The surface covered by this binder lay on an ArsR family transcriptional regulator from Lysinibacillus. It was mostly helical, with a strip of nonpolar side chains bordered by charged and polar ones. The binder was a helical miniprotein of 88 residues.

Target sequence: MTQSAVKYDVFQAIADPTRRNILQILAASDRPISNISEHFAISRTAVVKHLKILEQAELISAEKKGREKIYTLHSERLQEIEDWLQRMVEED

Starting binder sequence: SEFLEKIKKALKLAEKKRKKGNSSFLRKIASLAIKVLPKIERLMKEEEEDEDKKEEKKLLKEMLDLLIDLMPILAKIIERKEKEKENQ

Folding the sequences together gives this model.
């Protein structure tokens, strides 16, 4: 039950194309919010909302380094996708 | 159809990354997705009166579609992790 809820949280977090683009940006390097928001036409406030959804899903984290909040991608939750697929195969 | 084409592209990407030594996770994901695909196609062909099962089928298809779209991002994540290990 808990694993199923966590799986849907990860899939829901990546369902939005903007959030997938944010993950692609962070896959290349850690970045401050100012750098992330420059990639998008939407407002910085809207980007922050997307970042909070990704943070809640534990796909990214934020750390203050000096005056800036730096975002880092974490891939540990992506193993849940592999686990979900493995269970789908085994249910036959 | 469209799912099969996306899976074939994901598998080709995993094979390409194998030559760089970082394709194991991507190939495993693609291989598992290919094994699940016939199950999803069979479920989508069955007529269902149960609204919960109709919703489950739709959700499964959407989740697989999103996973396939995620494959290039996964490839980049793995590439970065491998590069960071080499620099340490």
């Amino acid at each position: 039950m808990t694993q199923s809820a966590v799986k849907y949280d990860v899939f829901q977090a990546i369902a939005d194309p903007t959030r997938r683009n944010i993950l692609q940006i962070l896959a290349a390097s850690d970045r401050p919010i100012s750098n992330i928001s420059e990639h998008f036409a939407i407002s910085r406030t809207a980007v922050v909302k997307h970042l909070k959804i990704l943070e809640q899903a534990e796909l990214i984290s934020a750390e203050k380094k000096g005056r800036e909040k730096i975002y880092t991608l974490h891939s540990e939750r992506l193993q849940e996708i592999e686990d979900w697929l493995q269970r789908m195969v085994e249910e036959d | 159809s469209e799912f099969l084409e996306k899976i074939k592209k994901a598998l080709k990407l995993a094979e390409k990354k194998r030559k760089k030594g970082n394709s194991s996770f991507l190939r495993k994901i693609a291989s598992l997705a290919i094994k699940v695909l016939p199950k999803i196609e069979r479920l989508m062909k069955e007529e269902e009166e149960d609204e919960d099962k109709k919703e489950e089928k739709k959700l499964l298809k959407e989740m697989l579609d999103l996973l396939i779209d995620l494959m290039p991002i996964l490839a980049k994540i793995i590439e970065r992790k491998e590069k960071e290990k080499e620099n340490q």

The binder's second helix ran along the target's C-terminal helix, from target E82 to V89. Its third helix crossed from target W84 and M88 to the stretch between R20 and D30. All structures and verdicts on binding here came from computation, and none was measured in the laboratory. At each step, a set of swaps was applied to the best design so far, called the parent, and the result was compared with it. Swaps always refer to binder residues.

## Step 1: K28R/A33Y/L67K

The swaps K28R/A33Y/L67K gave a poorer predicted binder, and the starting design remained the parent. Binder K28 had formed a salt bridge with target E82, A33 had grazed target L85, and L67 had rested against target I81 and L85. The variant could not be placed reliably on the target. A lysine facing that nonpolar patch was a plausible cause, since burying an unpaired charge is costly, but the bulky tyrosine or the arginine may also have contributed.

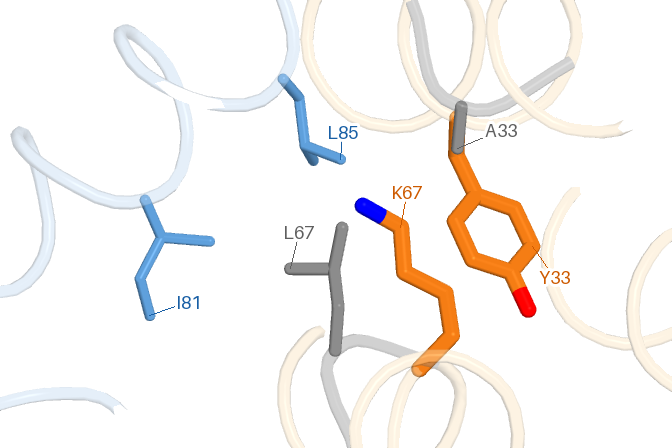
L67K and A33Y beside target I81 and L85, with old side chains in gray, new ones in orange and target residues in blue. Dashes in these pictures mark polar contacts in a single prediction; the description keeps to bonds found in a majority of the models.

## Step 2: L60I/I77L

L60I/I77L was expected to enhance affinity, and this design became the parent. Binder L60 had touched target W84 and M88, whereas I60 met only M88. At binder position 77, leucine lay against target A27 and L73, just as isoleucine had. Both swaps moved a branch point without changing size or polarity, so a subtly better fit was possible, but the contacts did not explain the gain.

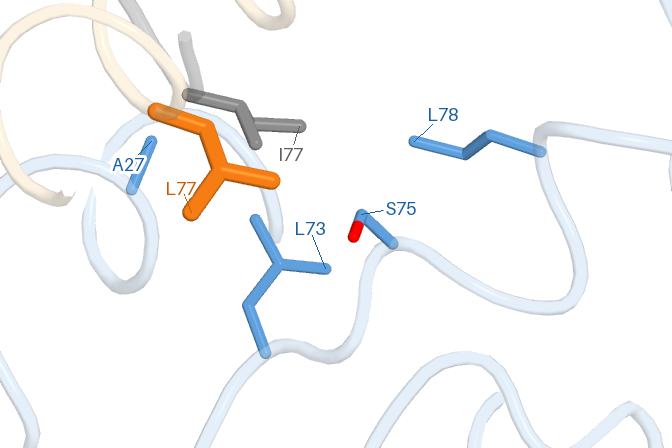
I77L among target A27, L73, S75 and L78.

## Step 3: S24R/F25L/K28S

S24R/F25L/K28S produced a better predicted binder and was carried forward. Binder S24 had lacked a lasting partner, while R24 formed a salt bridge with target E82. Binder L25 kept the phenylalanine's contacts with target L78 and Q79 and added E82. Binder K28 had only leaned on E82 in this parent, and S28 also hydrogen-bonded to it. All the swaps thus converged on one glutamate. Giving it a countercharge, a hydroxyl partner and nonpolar cover probably helped, although their shares could not be separated.

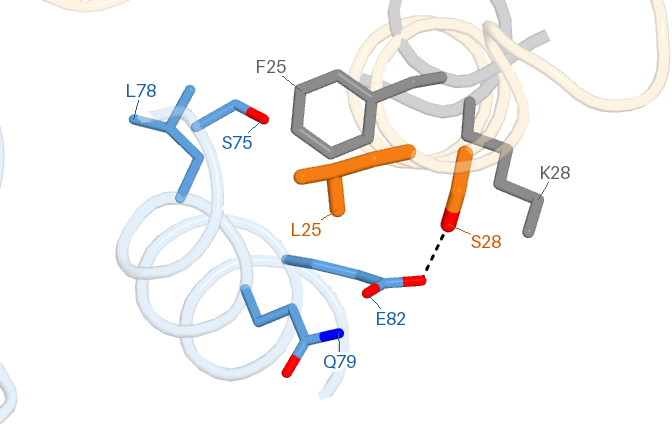
F25L and K28S near target S75, L78, Q79 and E82.

## Step 4: L74Q/L77F/R80Q

The combination L74Q/L77F/R80Q was expected to reduce affinity sharply and was discarded. In the parent, binder L74 and L77 had met target L78 and L73, respectively. Binder R80 had hydrogen-bonded to the backbone of target L26, lain along A28 and S29, and paired with D30. No dependable binding arrangement emerged for the variant. Glutamine could not replace the arginine's charge, while a polar residue at 74 and a larger ring at 77 may have spoiled the adjacent packing.

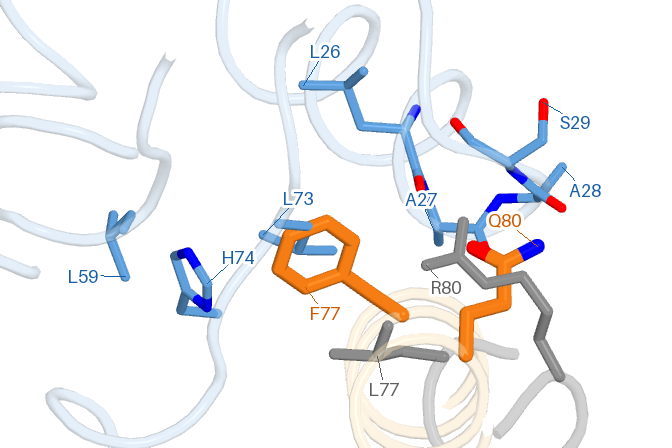
R80Q and L77F, laid onto the parent's pose, near target L26, A27, A28, S29 and L73.

## Step 5: L32P/I40K

With L32P/I40K, the design was a far poorer predicted binder, so the parent stood. Binder L32 had nestled among target E82, L85 and Q86, and I40 had just brushed target M88. The variant's position on the target was uncertain. Proline lacks the backbone hydrogen-bond donor that a helix needs, so it may have distorted the second helix at the interface. The lysine's effect was not tested separately.

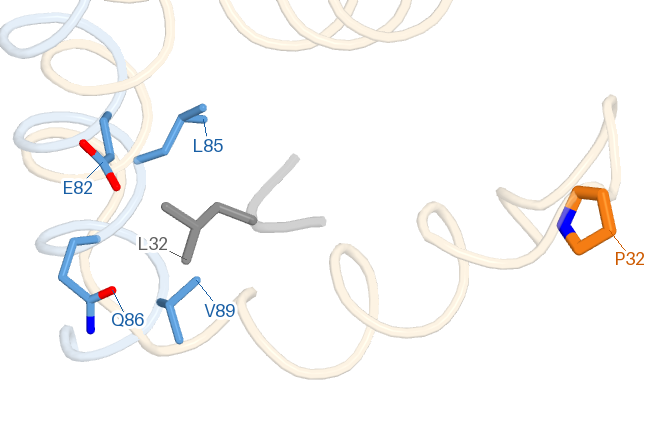
L32P, laid onto the parent's pose, facing target E82, L85, Q86 and V89.

## Step 6: L32M/I73L

L32M/I73L was expected to reduce affinity greatly and was not kept. It changed both binder L32, on the target's C-terminal helix, and binder I73, which had sat against target R20, L23 and Q24. The modelled complex was too uncertain to reveal new contacts. Both replacements were nonpolar and similar in size to the originals, which suggested that exact shape mattered in at least one of these positions.

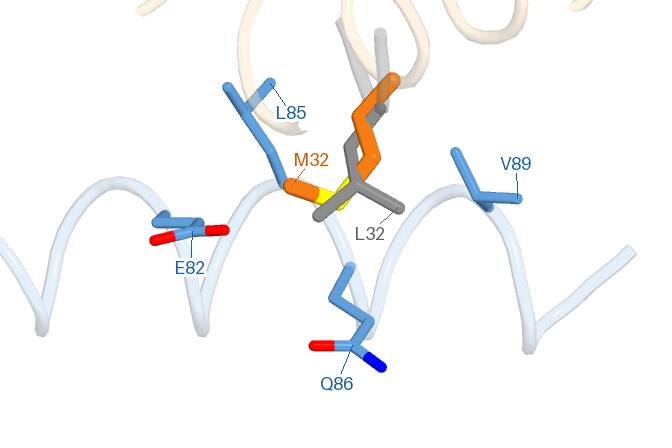
L32M beside target E82, L85, Q86 and V89.

## Step 7: D69Y/I73Y

Introducing tyrosines through D69Y/I73Y made a much poorer predicted binder, and the parent was retained. Binder D69 had formed a salt bridge with target R20, next to the site occupied by binder I73. The variant found no convincing placement. It had given up the charge that complemented the arginine, and large rings a helical turn apart may have been more than this surface could accommodate.

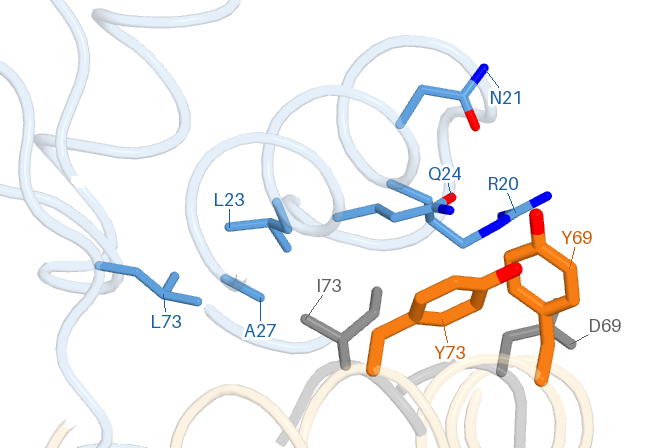
I73Y and D69Y near target R20, N21, L23, Q24 and A27.

## Step 8: K20A/P72Q

K20A/P72Q was expected to enhance affinity and supplied the next parent. Neither lysine nor alanine at binder loop position 20 touched the target consistently. Binder P72 had not done so either, but Q72 hydrogen-bonded to target Q24. Removing a proline may also have steadied the third helix.

Elsewhere, binder N22 gained a hydrogen bond to target S75, and binder L66 and L70 reached target R20 and I81, respectively. Binder V36 lost target M88, and binder M63 lost target Y8 and F11. The glutamine offered the more direct explanation, although its effect was not isolated.

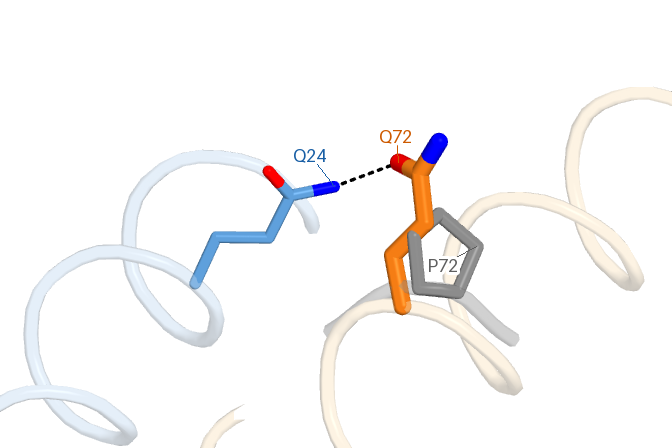
P72Q next to target Q24.

## Step 9: K35A/L70F

The K35A/L70F variant was a far poorer predicted binder and was set aside. Binder K35 had lain against target V89, a contact that alanine did not maintain. Binder F70 met target L78 and I81, as leucine had, but binder N22 lost its bond to target S75 and binder M63 left target W84. The lysine's long hydrocarbon stem had probably been useful packing, and the larger ring may have nudged the helices out of place.

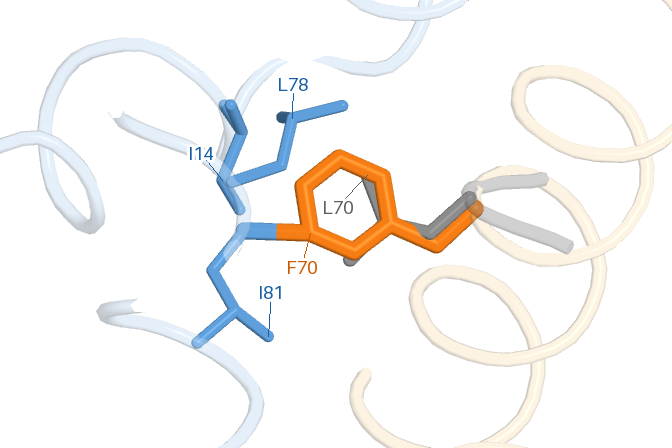
L70F among target I14, L78 and I81.

## Step 10: L43K/D65E/L74V

Together, L43K/D65E/L74V were expected to reduce affinity, leaving the parent unchanged. Binder position 43 had no regular target partner before or after, and position 65 only skimmed target R20 with either acid. Binder L74 had lightly touched target S75 and L78, and the shorter valine no longer did. The binder shifted, separating its N22, I29 and L32 from target S75, E82 and Q86, respectively. Even a light contact at 74 may therefore have helped to seat it.

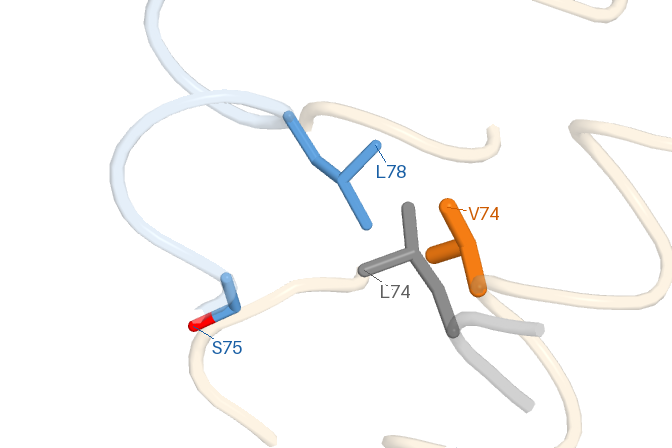
L74V near target S75 and L78.

## Step 11: L43K/L66I/K76N

L43K/L66I/K76N yielded a better predicted binder, which became the parent. Binder K43 again stayed off the target, and its presence here suggested that it had not been the main trouble in step 10. Binder I66 kept the leucine's contacts with target I14 and R20 but gave up F11, while binder N76 rested on target A27 as lysine had.

Binder V36 regained target M88, and binder K39 gained a hydrogen bond to the backbone of target E91. The hydrogen bond to target Q24 passed from binder Q72 to D69. The benefit may have come from this wider settling, since the swapped residues acquired no new partners.

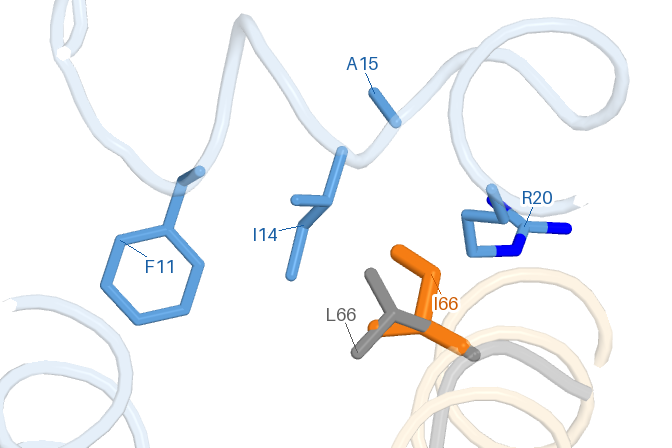
L66I beside target F11, I14, A15 and R20.

## Step 12: G21L/I29L/E41M

G21L/I29L/E41M was expected to reduce affinity substantially and was dropped. Binder positions 21 and 41 made no lasting target contact in either form. Binder I29 had touched target E82 and L85, but L29 kept only E82. Although binder L70 and L74 picked up target I14 and L78, respectively, the hydrogen bonds to target S75 and E91 disappeared, as did the contact of binder V36 with M88. Poorer cover of target L85 was one possible cause, and replacing a flexible loop glycine beside binder N22 was another.

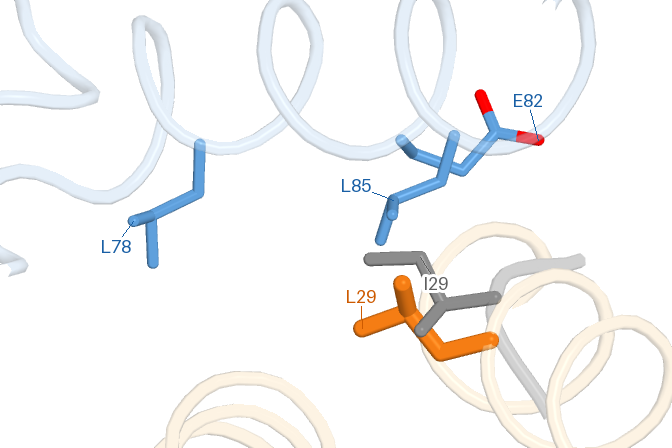
I29L facing target L78, E82 and L85.

## Step 13: L11A/I29L/E47L

The set L11A/I29L/E47L gave a poorer predicted binder and was not adopted. Binder positions 11 and 47 remained outside the interface, and L29 again kept target E82 while losing L85. Binder K39 gained a hydrogen bond to the backbone of target V89 and binder L70 reached target I14, but target Q24 lost its bond to binder D69 and its packing with Q72. The repeated loss at L85 suggested that isoleucine's branching suited position 29, though I29L was never tried alone.

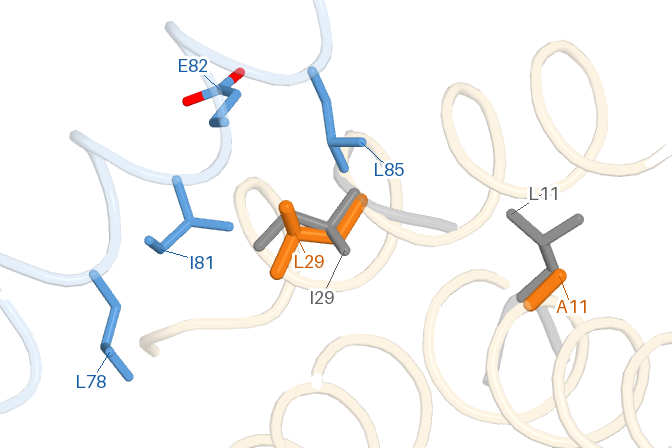
I29L and L11A, with target L78, I81, E82 and L85.

## Step 14: A33I/I78V

A large reduction in affinity was expected from A33I/I78V, and the parent stayed. Neither binder position held a persistent target contact before or after. Binder L70 gained target I14, yet binder V36 lost target M88, and the hydrogen bonds from binder K39 to target E91 and from binder D69 to target Q24 vanished. Direct contacts did not explain the result, which may have arisen from altered packing between the binder's own helices.

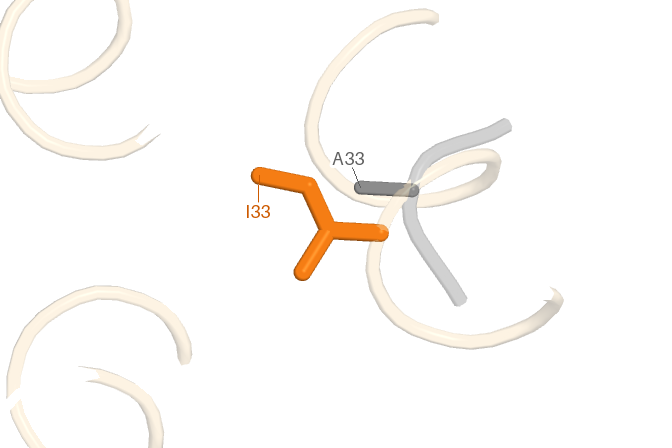
A33I, with no target residue close enough to be drawn.

## Step 15: A33I/M63L

A33I/M63L made a much poorer predicted binder and was also rejected. Binder I33 again did not engage the target. Binder M63 had spanned target W84 and M88, whereas L63 reached only M88. Binder N22 and D69 lost their hydrogen bonds to target S75 and Q24, and binder L70 left target L78. Methionine's reach may have mattered, but the recurrence of A33I in a large setback also hinted at little room around that alanine.

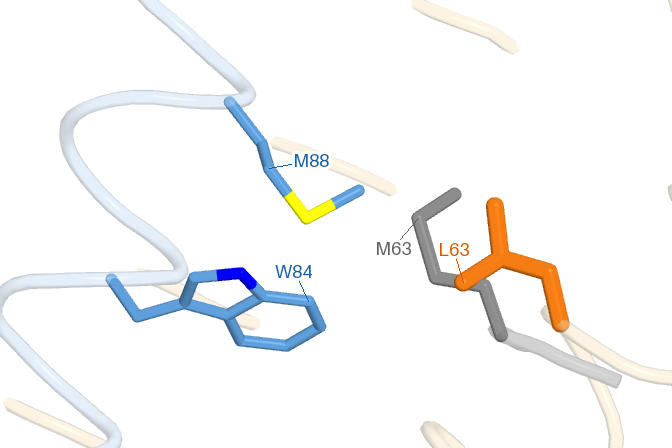
M63L beside target W84 and M88.

## Step 16: S28Y/I66T/D69S

S28Y/I66T/D69S was expected to reduce affinity markedly, so the parent was kept. Binder Y28 still touched target E82 but lacked the serine's hydrogen bond. Binder T66 and S69 both touched and hydrogen-bonded to target R20, but position 66 lost target I14, and position 69 lost its salt bridge to R20 and its bond to Q24. Binder L70 gained target I14, while binder I29, L32 and K35 parted from target E82, Q86 and V89, respectively. Neutral hydroxyls around the arginine apparently could not offset these combined losses.

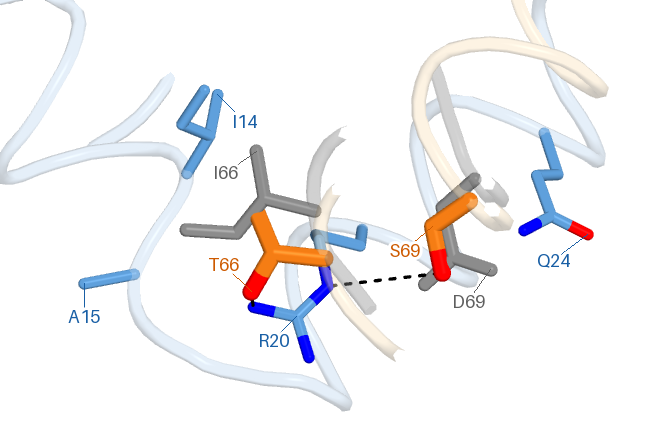
I66T and D69S near target I14, A15, R20 and Q24.

## The resulting design

The best design came from step 11 and was a far better predicted binder than the start. It carried K20A/S24R/F25L/K28S/L43K/L60I/L66I/P72Q/K76N/I77L, accumulated in steps 2, 3, 8 and 11.

Final binder sequence: SEFLEKIKKALKLAEKKRKAGNSRLLRSIASLAIKVLPKIERKMKEEEEDEDKKEEKKLIKEMLDILIDLMQILANLIERKEKEKENQ

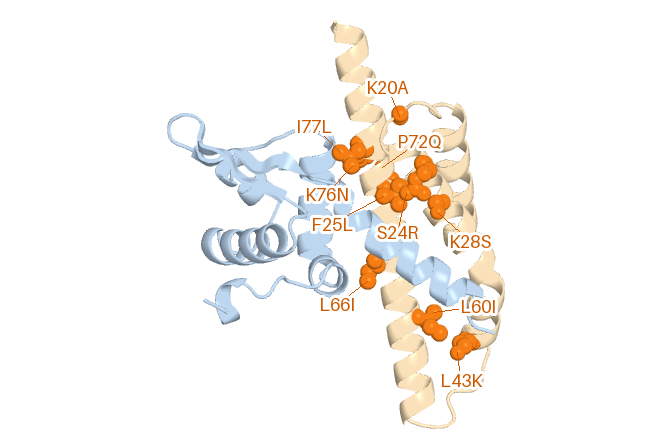
The whole final complex, with the target in pale blue, the binder in pale orange and side chains that differ from the start as orange spheres.

## What the target wanted

The predictions favored a nonpolar center built from aliphatic side chains. Binder L25, I29, L32, V36, M63, L67 and L70 covered the target's C-terminal helix, assisted by the stem of K35. Binder I66, I73 and L77 extended this cover to target I14, L23, A27 and L73. Shape appeared to matter, because even sets of conservative swaps moved predicted affinity in both directions.

Around that center, the predictions favored matched polar partners: binder R24 and the small hydroxyl of S28 for target E82, an acid at binder 69 for target R20, a glutamine at binder 72 beside target Q24, and an arginine at binder 80 for target D30 and the L26 backbone. Binder N22 and K39 added hydrogen bonds at the edges.

The predictions disfavored designs that put charge or polarity at binder positions 66, 67 or 74, aromatic rings at 28, 69, 70, 73 or 77, extra bulk at 33, or proline within the second helix, as well as those that removed the charge at 69 or 80. Because swaps always came in groups, each of these preferences remained an inference from their combined effects.